Designing a minibinder against a GrpB family protein

The target is a GrpB family protein from Actinomycetes.

Target sequence: MRRGVVDLAPASDAWARAFAGIHEVLAETAPPSVVAIEHIGSTSVPGLDAKPILDVGIAVHPGTPLASLDGWLTGLGMLLRGDATDVRPDRMYGYELEPMIRLANVHVVEAGSEDLRRYLAFRDHLRAHPADRDAYGALKHALAGRHPDDRLAYIDGKADFITTRRGD

Starting binder sequence: SNEEIRAEILRQWEEKKASIKATVKSKKSKAAMLLRATPEYFAAIARQLYREQGGNDEEEFLSTHRDGGGSDNF

Predicted complex (target, then binder):
Amino acid sequence: MRRGVVDLAPASDAWARAFAGIHEVLAETAPPSVVAIEHIGSTSVPGLDAKPILDVGIAVHPGTPLASLDGWLTGLGMLLRGDATDVRPDRMYGYELEPMIRLANVHVVEAGSEDLRRYLAFRDHLRAHPADRDAYGALKHALAGRHPDDRLAYIDGKADFITTRRGD
Amino acid sequence: SNEEIRAEILRQWEEKKASIKATVKSKKSKAAMLLRATPEYFAAIARQLYREQGGNDEEEFLSTHRDGGGSDNF
């Protein structure tokens, strides 16, 4: 997916299967500081159309320096994409099949953090509420149609729906 | 049928994972190879879904799967 391009794929069982493949390897090789490995984001919600890129959340014991996972994740072939900041609180890695073909975004966060809670709360809400899942899918399609080349407008248009259902 | 093609892609992926588990002895090499097999499955299934929607333009397909940044898929 190119920067500034918004494109949704139909919901697919393949996303859960791909996550299961990633999870198996990560769980087998994880350092002791890792306490959970979660499928998050839209591909974690059955029946929801999404951009075909997985989001994986890796939770570490509170106080663990997030960069301490670099050796593990880059050793598996992932690429560091950004440090945690006040605006983006997770440490993020990308996992790519070929240059520029992203399979997954991998988010390292602290267990018990508000960031992790927000990721899980929205996922769990949509999993439990098919009407909201379908409404969110429709919203995403409308935003993608309205802003096909404006990723920031797409993200911005989703914000209210997400925050009102995430329990902020 | 489209369902049969998708099922065959899945079978090939599972067979590749089983082969890696059976033949690769180094734990580090096995983990890296097993992880690598997942993008191969994902790329194959993504191409099939694109064709099912009527797509026939490889460059268009690649542009939808190029890196678009981190957190916009929630």
């Amino acid at each position: 997916m190119r920067r500034g391009v918004v494109d949704l794929a139909p919901a697919s069982d393949a996303w859960a299967r791909a996550f299961a493949g990633i999870h198996e390897v990560l769980a087998e090789t994880a350092p002791p500081s890792v306490v959970a490995i979660e499928h998050i984001g839209s591909t974690s919600v059955p029946g929801l159309d999404a951009k075909p890129i997985l989001d994986v959340g890796i939770a570490v014991h509170p106080g663990t320096p997030l960069a301490s996972l670099d050796g593990w994740l880059t050793g598996l072939g992932m690429l560091l994409r950004g440090d945690a900041t006040d605006v983006r609180p997770d440490r993020m890695y990308g996992y790519e099949l070929e240059p520029m073909i992203r399979l997954a975004n991998v988010h390292v966060v602290e267990a018990g953090s508000e960031d992790l809670r927000r990721y899980l709360a929205f996922r769990d809400h949509l999993r439990a509420h098919p009407a909201d899942r379908d409404a969110y899918g429709a919203l995403k399609h409308a935003l993608a149609g309205r802003h096909p080349d404006d990723r920031l407008a797409y993200i911005d248009g989703k914000a209210d729906f997400i925050t009102t259902r995430r329990g902020d | 049928s489209n369902e049969e093609i998708r099922a065959e892609i899945l079978r090939q992926w599972e067979e590749k994972k089983a082969s890696i588990k059976a033949t690769v002895k180094s734990k580090k090499s096995k983990a890296a190879m097993l992880l690598r097999a997942t993008p191969e499955y994902f790329a194959a299934i993504a191409r099939q879904l694109y064709r099912e929607q009527g797509g026939n333009d490889e460059e268009e397909f690649l542009s939808t799967h190029r890196d678009g940044g981190g957190s916009d898929n929630f």

All structures and binding changes described here are computed predictions, not laboratory measurements.

Step 1. Binder Ala43, in helix 2, only grazes target Leu97. Does phenylalanine in place of Ala43 improve binding? Result: No, predicted binding is far worse, and the variant cannot be placed on the target with confidence. The site may lack room for a large ring. The starting design remains the current lead.

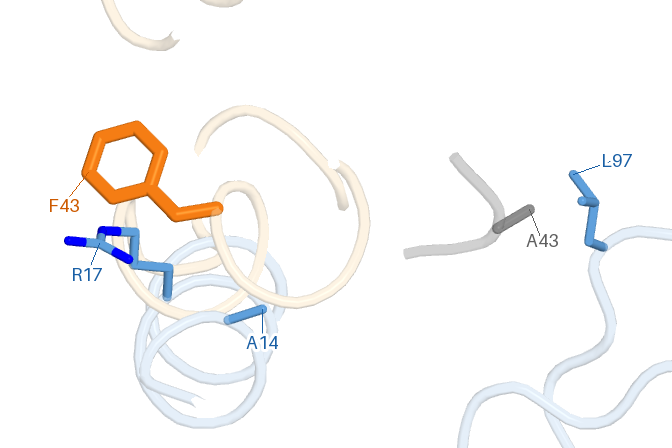
Phenylalanine in place of Ala43, overlaid on the earlier pose, with the old side chain gray, the new one orange, and target Ala14, Arg17 and Leu97 blue. These views use one predicted model apiece and draw its polar contacts as dashes; the text goes by what most predictions agree on, which may be fewer bonds.

Step 2. Binder Arg66, in helix 3, sits near the like charge of target Arg2, while the binder's loop residue Gly70 brushes target Asp55, Met92, Asn105 and Arg151. Can lysine in place of Arg66, with serine in place of Gly70, be regarded as beneficial? Result: Yes, the predicted benefit is large, and this becomes the current lead. Lys66 lightly touches target Met100, Ser70 hydrogen-bonds to target Arg151, and binder Tyr50 picks up target Asp7 and Ala9. Reduced repulsion or the added contacts could be responsible, but neither replacement can be credited alone.

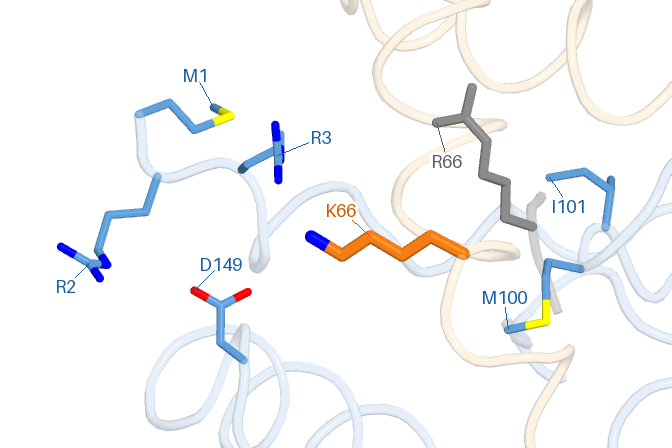
Lysine in place of Arg66, with target Met1, Arg2, Arg3, Met100 and Ile101.

Step 3. The binder's terminal Phe74 rests against target Tyr119, and its backbone hydrogen-bonds to target Tyr136. Would you say glutamate in place of Phe74 hurts or helps? Result: It hurts predicted binding badly and is dropped. Glu74 finds no lasting partner, perhaps because extra negative charge is unwelcome at this end of the chain.

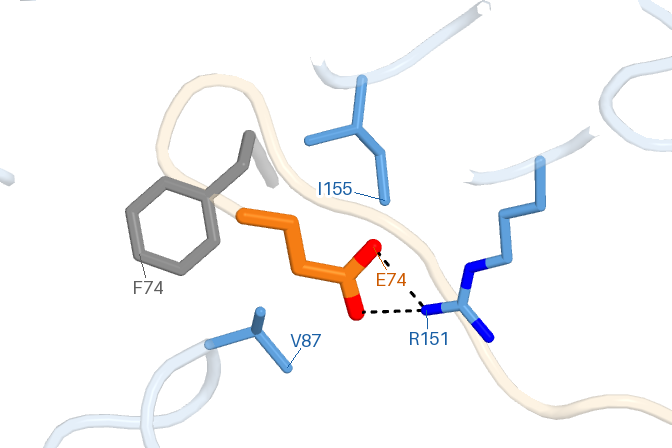
Glutamate in place of Phe74, with the old binder overlaid on the new pose beside target Val87, Arg151 and Ile155.

Step 4. Binder Tyr41, in helix 2, lies on target Ala14 and Ala18, while binder Glu59, in helix 3, has no consistent target contact. In which direction do arginine in place of Tyr41 and aspartate in place of Glu59 push binding? Result: Steeply downward in the prediction, so neither is kept. No reliable bound arrangement emerges. A charged arginine may cover the alanines poorly, although this step cannot separate the replacements.

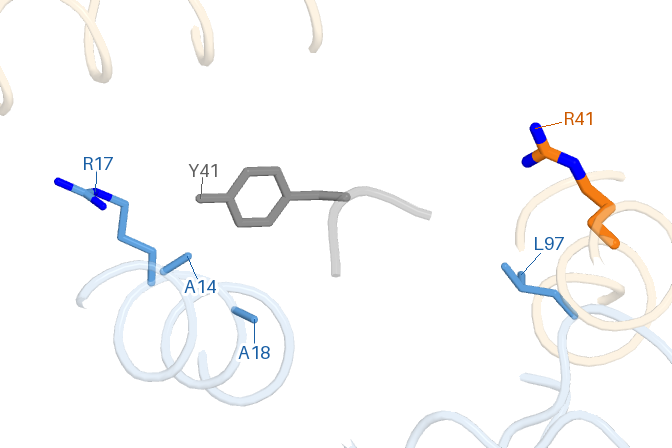
Arginine in place of Tyr41, overlaid on the earlier pose beside target Ala14, Arg17 and Ala18.

Step 5. Binder Arg36, in helix 2, leans on target Leu97, and the binder's loop residue Ser71 hydrogen-bonds to target Asp55. Does lysine in place of Arg36, with phenylalanine in place of Ser71, improve binding? Result: No, modelled binding is much worse, and the current lead stands. Lys36 makes a backbone hydrogen bond with target Tyr95, Phe71 only skims target Tyr119, and binder Tyr50 loses target Asp7. Trading a polar bond for a poorly seated ring may be costly, though Lys36 could share the blame.

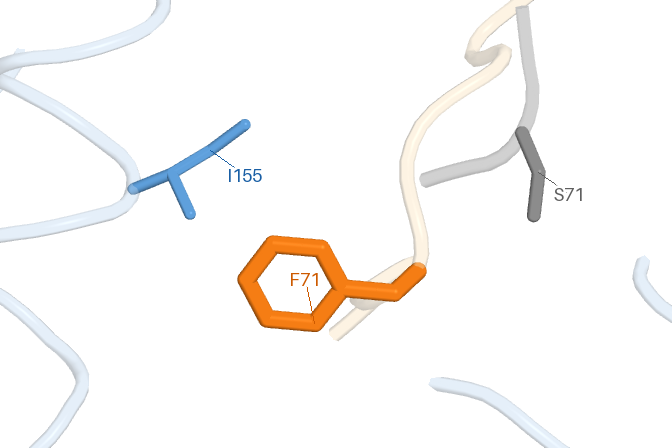
Phenylalanine in place of Ser71, with the old binder overlaid on the new pose beside target Ile155.

Step 6. Binder Pro39, in helix 2, sits against target Tyr95, Leu97 and Leu103. Can phenylalanine in place of Pro39 be regarded as beneficial? Result: Yes, it is predicted to be beneficial and joins the current lead. Phe39 keeps those partners and also reaches target Ile22 and Ala104, while binder Tyr41 gains a hydrogen bond to target Arg17. The larger ring probably fills this hydrophobic patch more completely.

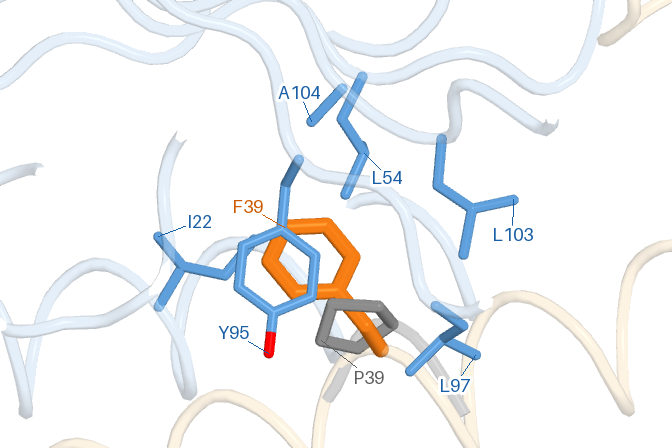
Phenylalanine in place of Pro39, among target Ile22, Tyr95, Leu97, Leu103 and Ala104.

Step 7. In the current lead, binder Phe74 still lies against target Tyr119. Does arginine in place of Phe74 hurt or help? Result: Neither, by the prediction, so it is not adopted. Arg74 only brushes target Ile155 and Ile162, while binder Asp72 gains a hydrogen bond to target Ser42 and binder Asn73 meets target Phe122. These neighbors may make up for the lost ring.

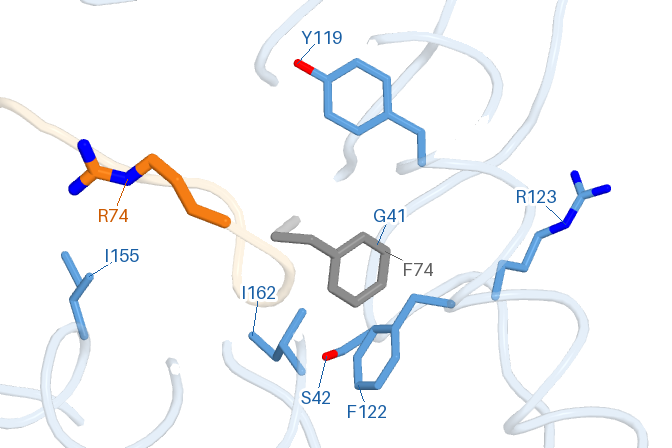
Arginine in place of Phe74, with target Ser42, Tyr119, Phe122, Ile155 and Ile162.

Step 8. Binder Ala46, in helix 2, touches target Pro52. The binder's loop residue Asp72 forms salt bridges with target Lys140 and Lys158, hydrogen-bonds with target Ser42 and Tyr154, and rests on target Lys51. Which way do tyrosine in place of Ala46 and glycine in place of Asp72 push binding? Result: Nowhere; computed binding stays about level, and neither is kept. Tyr46 adds target Ala9 and Trp15 to its contacts, whereas Gly72 holds on to nothing. A gain may offset a loss, or both may matter little.

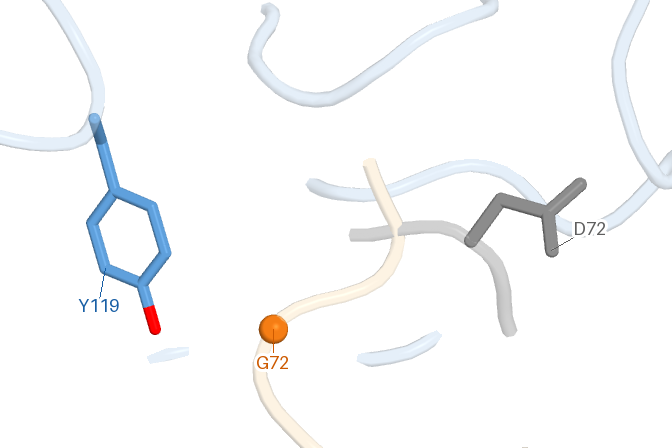
Glycine in place of Asp72, with the old binder overlaid on the new pose beside target Tyr119.

Step 9. The binder's loop residue Gly69 makes a backbone hydrogen bond to target Asn105. Does tyrosine in place of Gly69 improve binding? Result: No, it is predicted to be roughly neutral, and glycine stays. The backbone bonds to target Arg151 instead, suggesting that the loop simply exchanges partners.

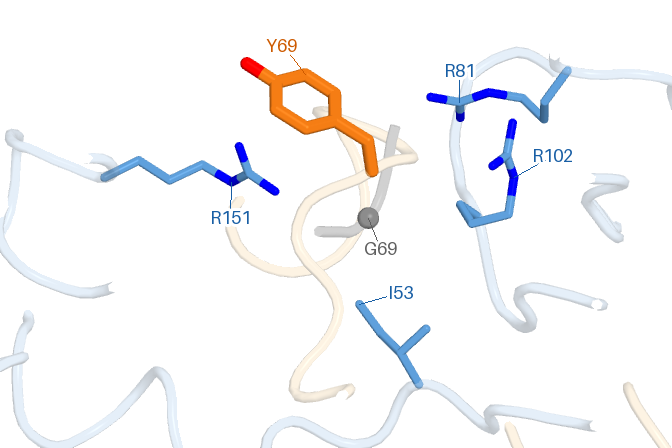
Tyrosine in place of Gly69, with target Ile53, Arg81, Arg102 and Arg151.

Step 10. Binder Glu59, in helix 3, still has no regular partner on the target. Can aspartate in place of Glu59, on its own, be regarded as beneficial? Result: No, it is inconsequential for predicted binding and is left out. Asp59 likewise makes no lasting contact, and binder Tyr50 loses target Asp7 and Ala9 at no evident cost. This points to binder Arg41 as the likely problem in step 4, although the lead has changed since.

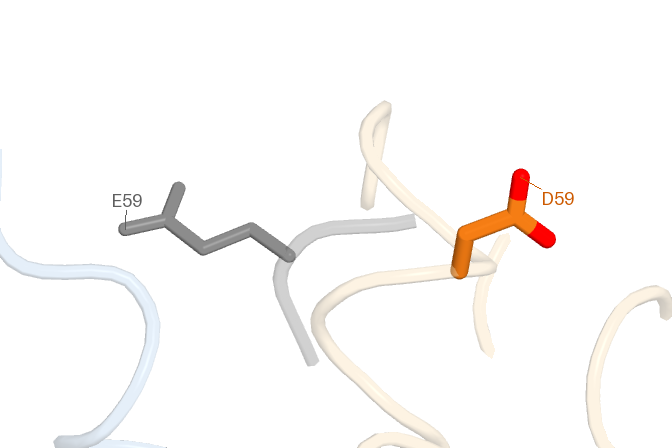
Aspartate in place of Glu59, with the old binder overlaid on the new pose and no target residue near enough to draw.

Step 11. Binder Phe42, in helix 2, nestles among target Trp15, Ala18, Pro52, Ile53, Leu54 and Leu103. Binder Ser70 now touches target Arg151 and makes a backbone hydrogen bond to target Lys51. Do leucine in place of Phe42 and glycine in place of Ser70 hurt or help? Result: Neither; expected binding is similar, and the current lead is unchanged. Leu42 retains target Ala18, Leu54 and Leu103, and the Gly70 backbone bonds to target Asn105. A smaller hydrophobic residue may suffice. Serine also looks dispensable, hinting that binder Lys66 matters more in step 2.

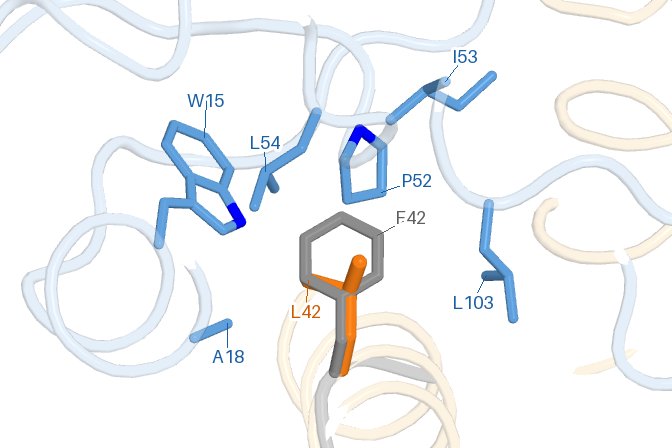
Leucine in place of Phe42, among target Trp15, Ala18, Pro52, Ile53, Leu54 and Leu103.

Step 12. Binder Phe74 has target Tyr119 as its packing partner. In which direction does histidine in place of Phe74 push binding? Result: Nowhere; modelled binding stays about the same, and phenylalanine is retained. His74 has no stable contact, so lost packing alone seems unlikely to explain step 3. Glutamate's charge is a more plausible cause, though that comparison involves an earlier lead.

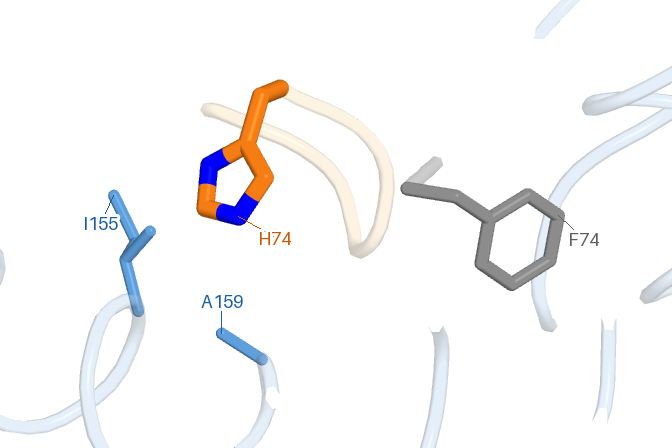
Histidine in place of Phe74, with the old binder overlaid on the new pose beside target Ile155 and Ala159.

Step 13. Binder Leu35, in helix 2, presses against target Ile22, Leu76 and Tyr95. Does valine in place of Leu35 improve binding? Result: No, the prediction is roughly neutral, so leucine stays. Val35 keeps the same partners and adds target Val25. This nonpolar surface appears to accept either branched side chain.

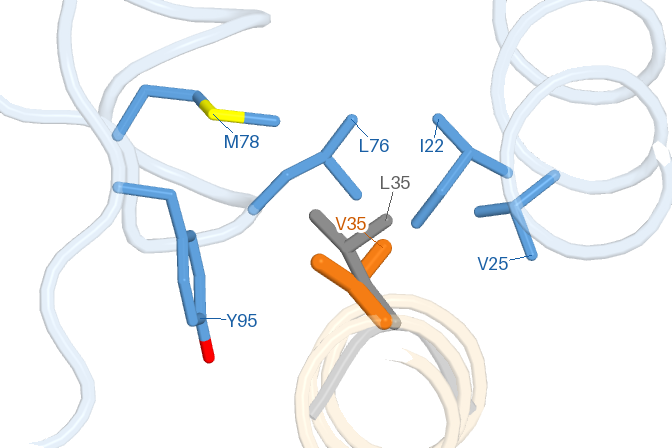
Valine in place of Leu35, with target Ile22, Val25, Leu76, Met78 and Tyr95.

Step 14. Binder His65, in helix 3, lies against target Pro52, Ile53, Ile101, Arg102 and Leu103. Its side chain hydrogen-bonds to the backbone of target Pro52, and its backbone pairs with that of target Arg102. Can asparagine in place of His65 be regarded as beneficial? Result: No, it is computed to be inconsequential and is not carried forward. Asn65 only grazes target Pro52, Ile53 and Arg102, while binder Leu49 gains target Pro10. The contacts do not explain why the loss costs so little.

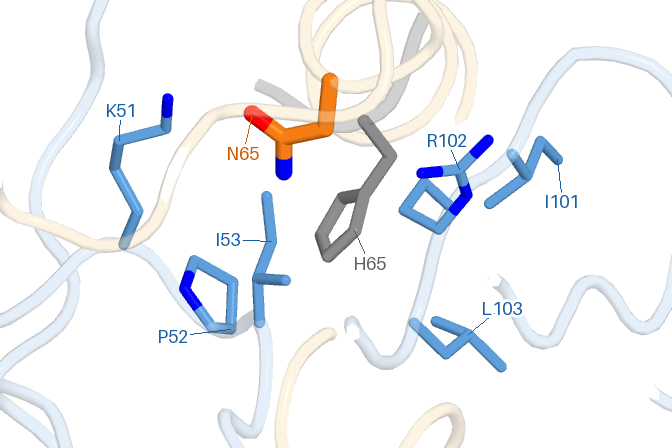
Asparagine in place of His65, with target Pro52, Ile53, Ile101, Arg102 and Leu103.

Step 15. Binder His65 thus keeps its packing and its hydrogen bonds to target Pro52 and Arg102. Would you say phenylalanine in place of His65 hurts or helps? Result: It helps predicted binding and enters the current lead. Phe65 gives up the side-chain hydrogen bond but preserves the packing partners and backbone pairing. Binder Thr64 gains target Asp7 and Pro52, while binder Tyr50 loses contacts. A nonpolar ring probably suits these largely hydrophobic surroundings better than histidine or asparagine does.

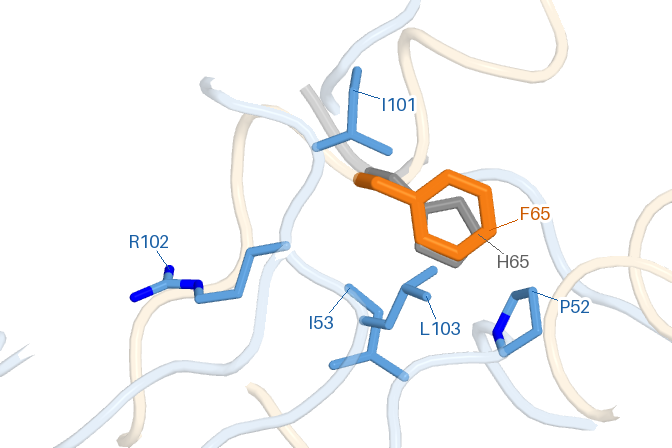
Phenylalanine in place of His65, with target Pro52, Ile53, Ile101, Arg102 and Leu103.

The best design overall carries phenylalanine in place of both Pro39 and His65, lysine in place of Arg66 and serine in place of Gly70. It is predicted to bind far better than the starting design, with a confidently modelled interface.

Final binder sequence: SNEEIRAEILRQWEEKKASIKATVKSKKSKAAMLLRATFEYFAAIARQLYREQGGNDEEEFLSTFKDGGSSDNF

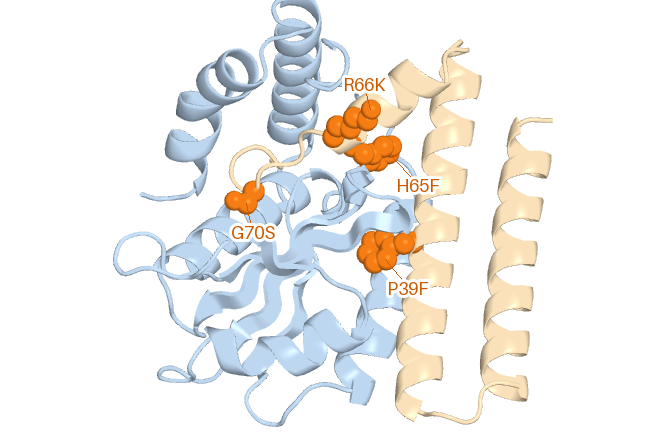
The whole final complex, with the target pale blue, the binder pale orange and side chains that differ from the start as orange spheres.

The predictions favor a hydrophobic face on binder helix 2, supported by helix 3. Phenylalanine is preferred at binder position 39, against target Ile22, Tyr95, Leu97 and Leu103, and at position 65, against target Pro52, Ile53 and Ile101. Binder positions 35 and 42 extend this nonpolar surface and appear to tolerate smaller hydrophobic side chains, while tyrosine at 41 covers target Ala14 and Ala18. Lysine at 66 with serine at 70 is favored as a pair, possibly because it eases repulsion from target Arg2. The binder's terminal loop accepts several replacements with little predicted effect.

In the binder, the predictions argue against a bulky ring at position 43, glutamate at 74, lysine at 36 combined with phenylalanine at 71, and probably arginine at 41.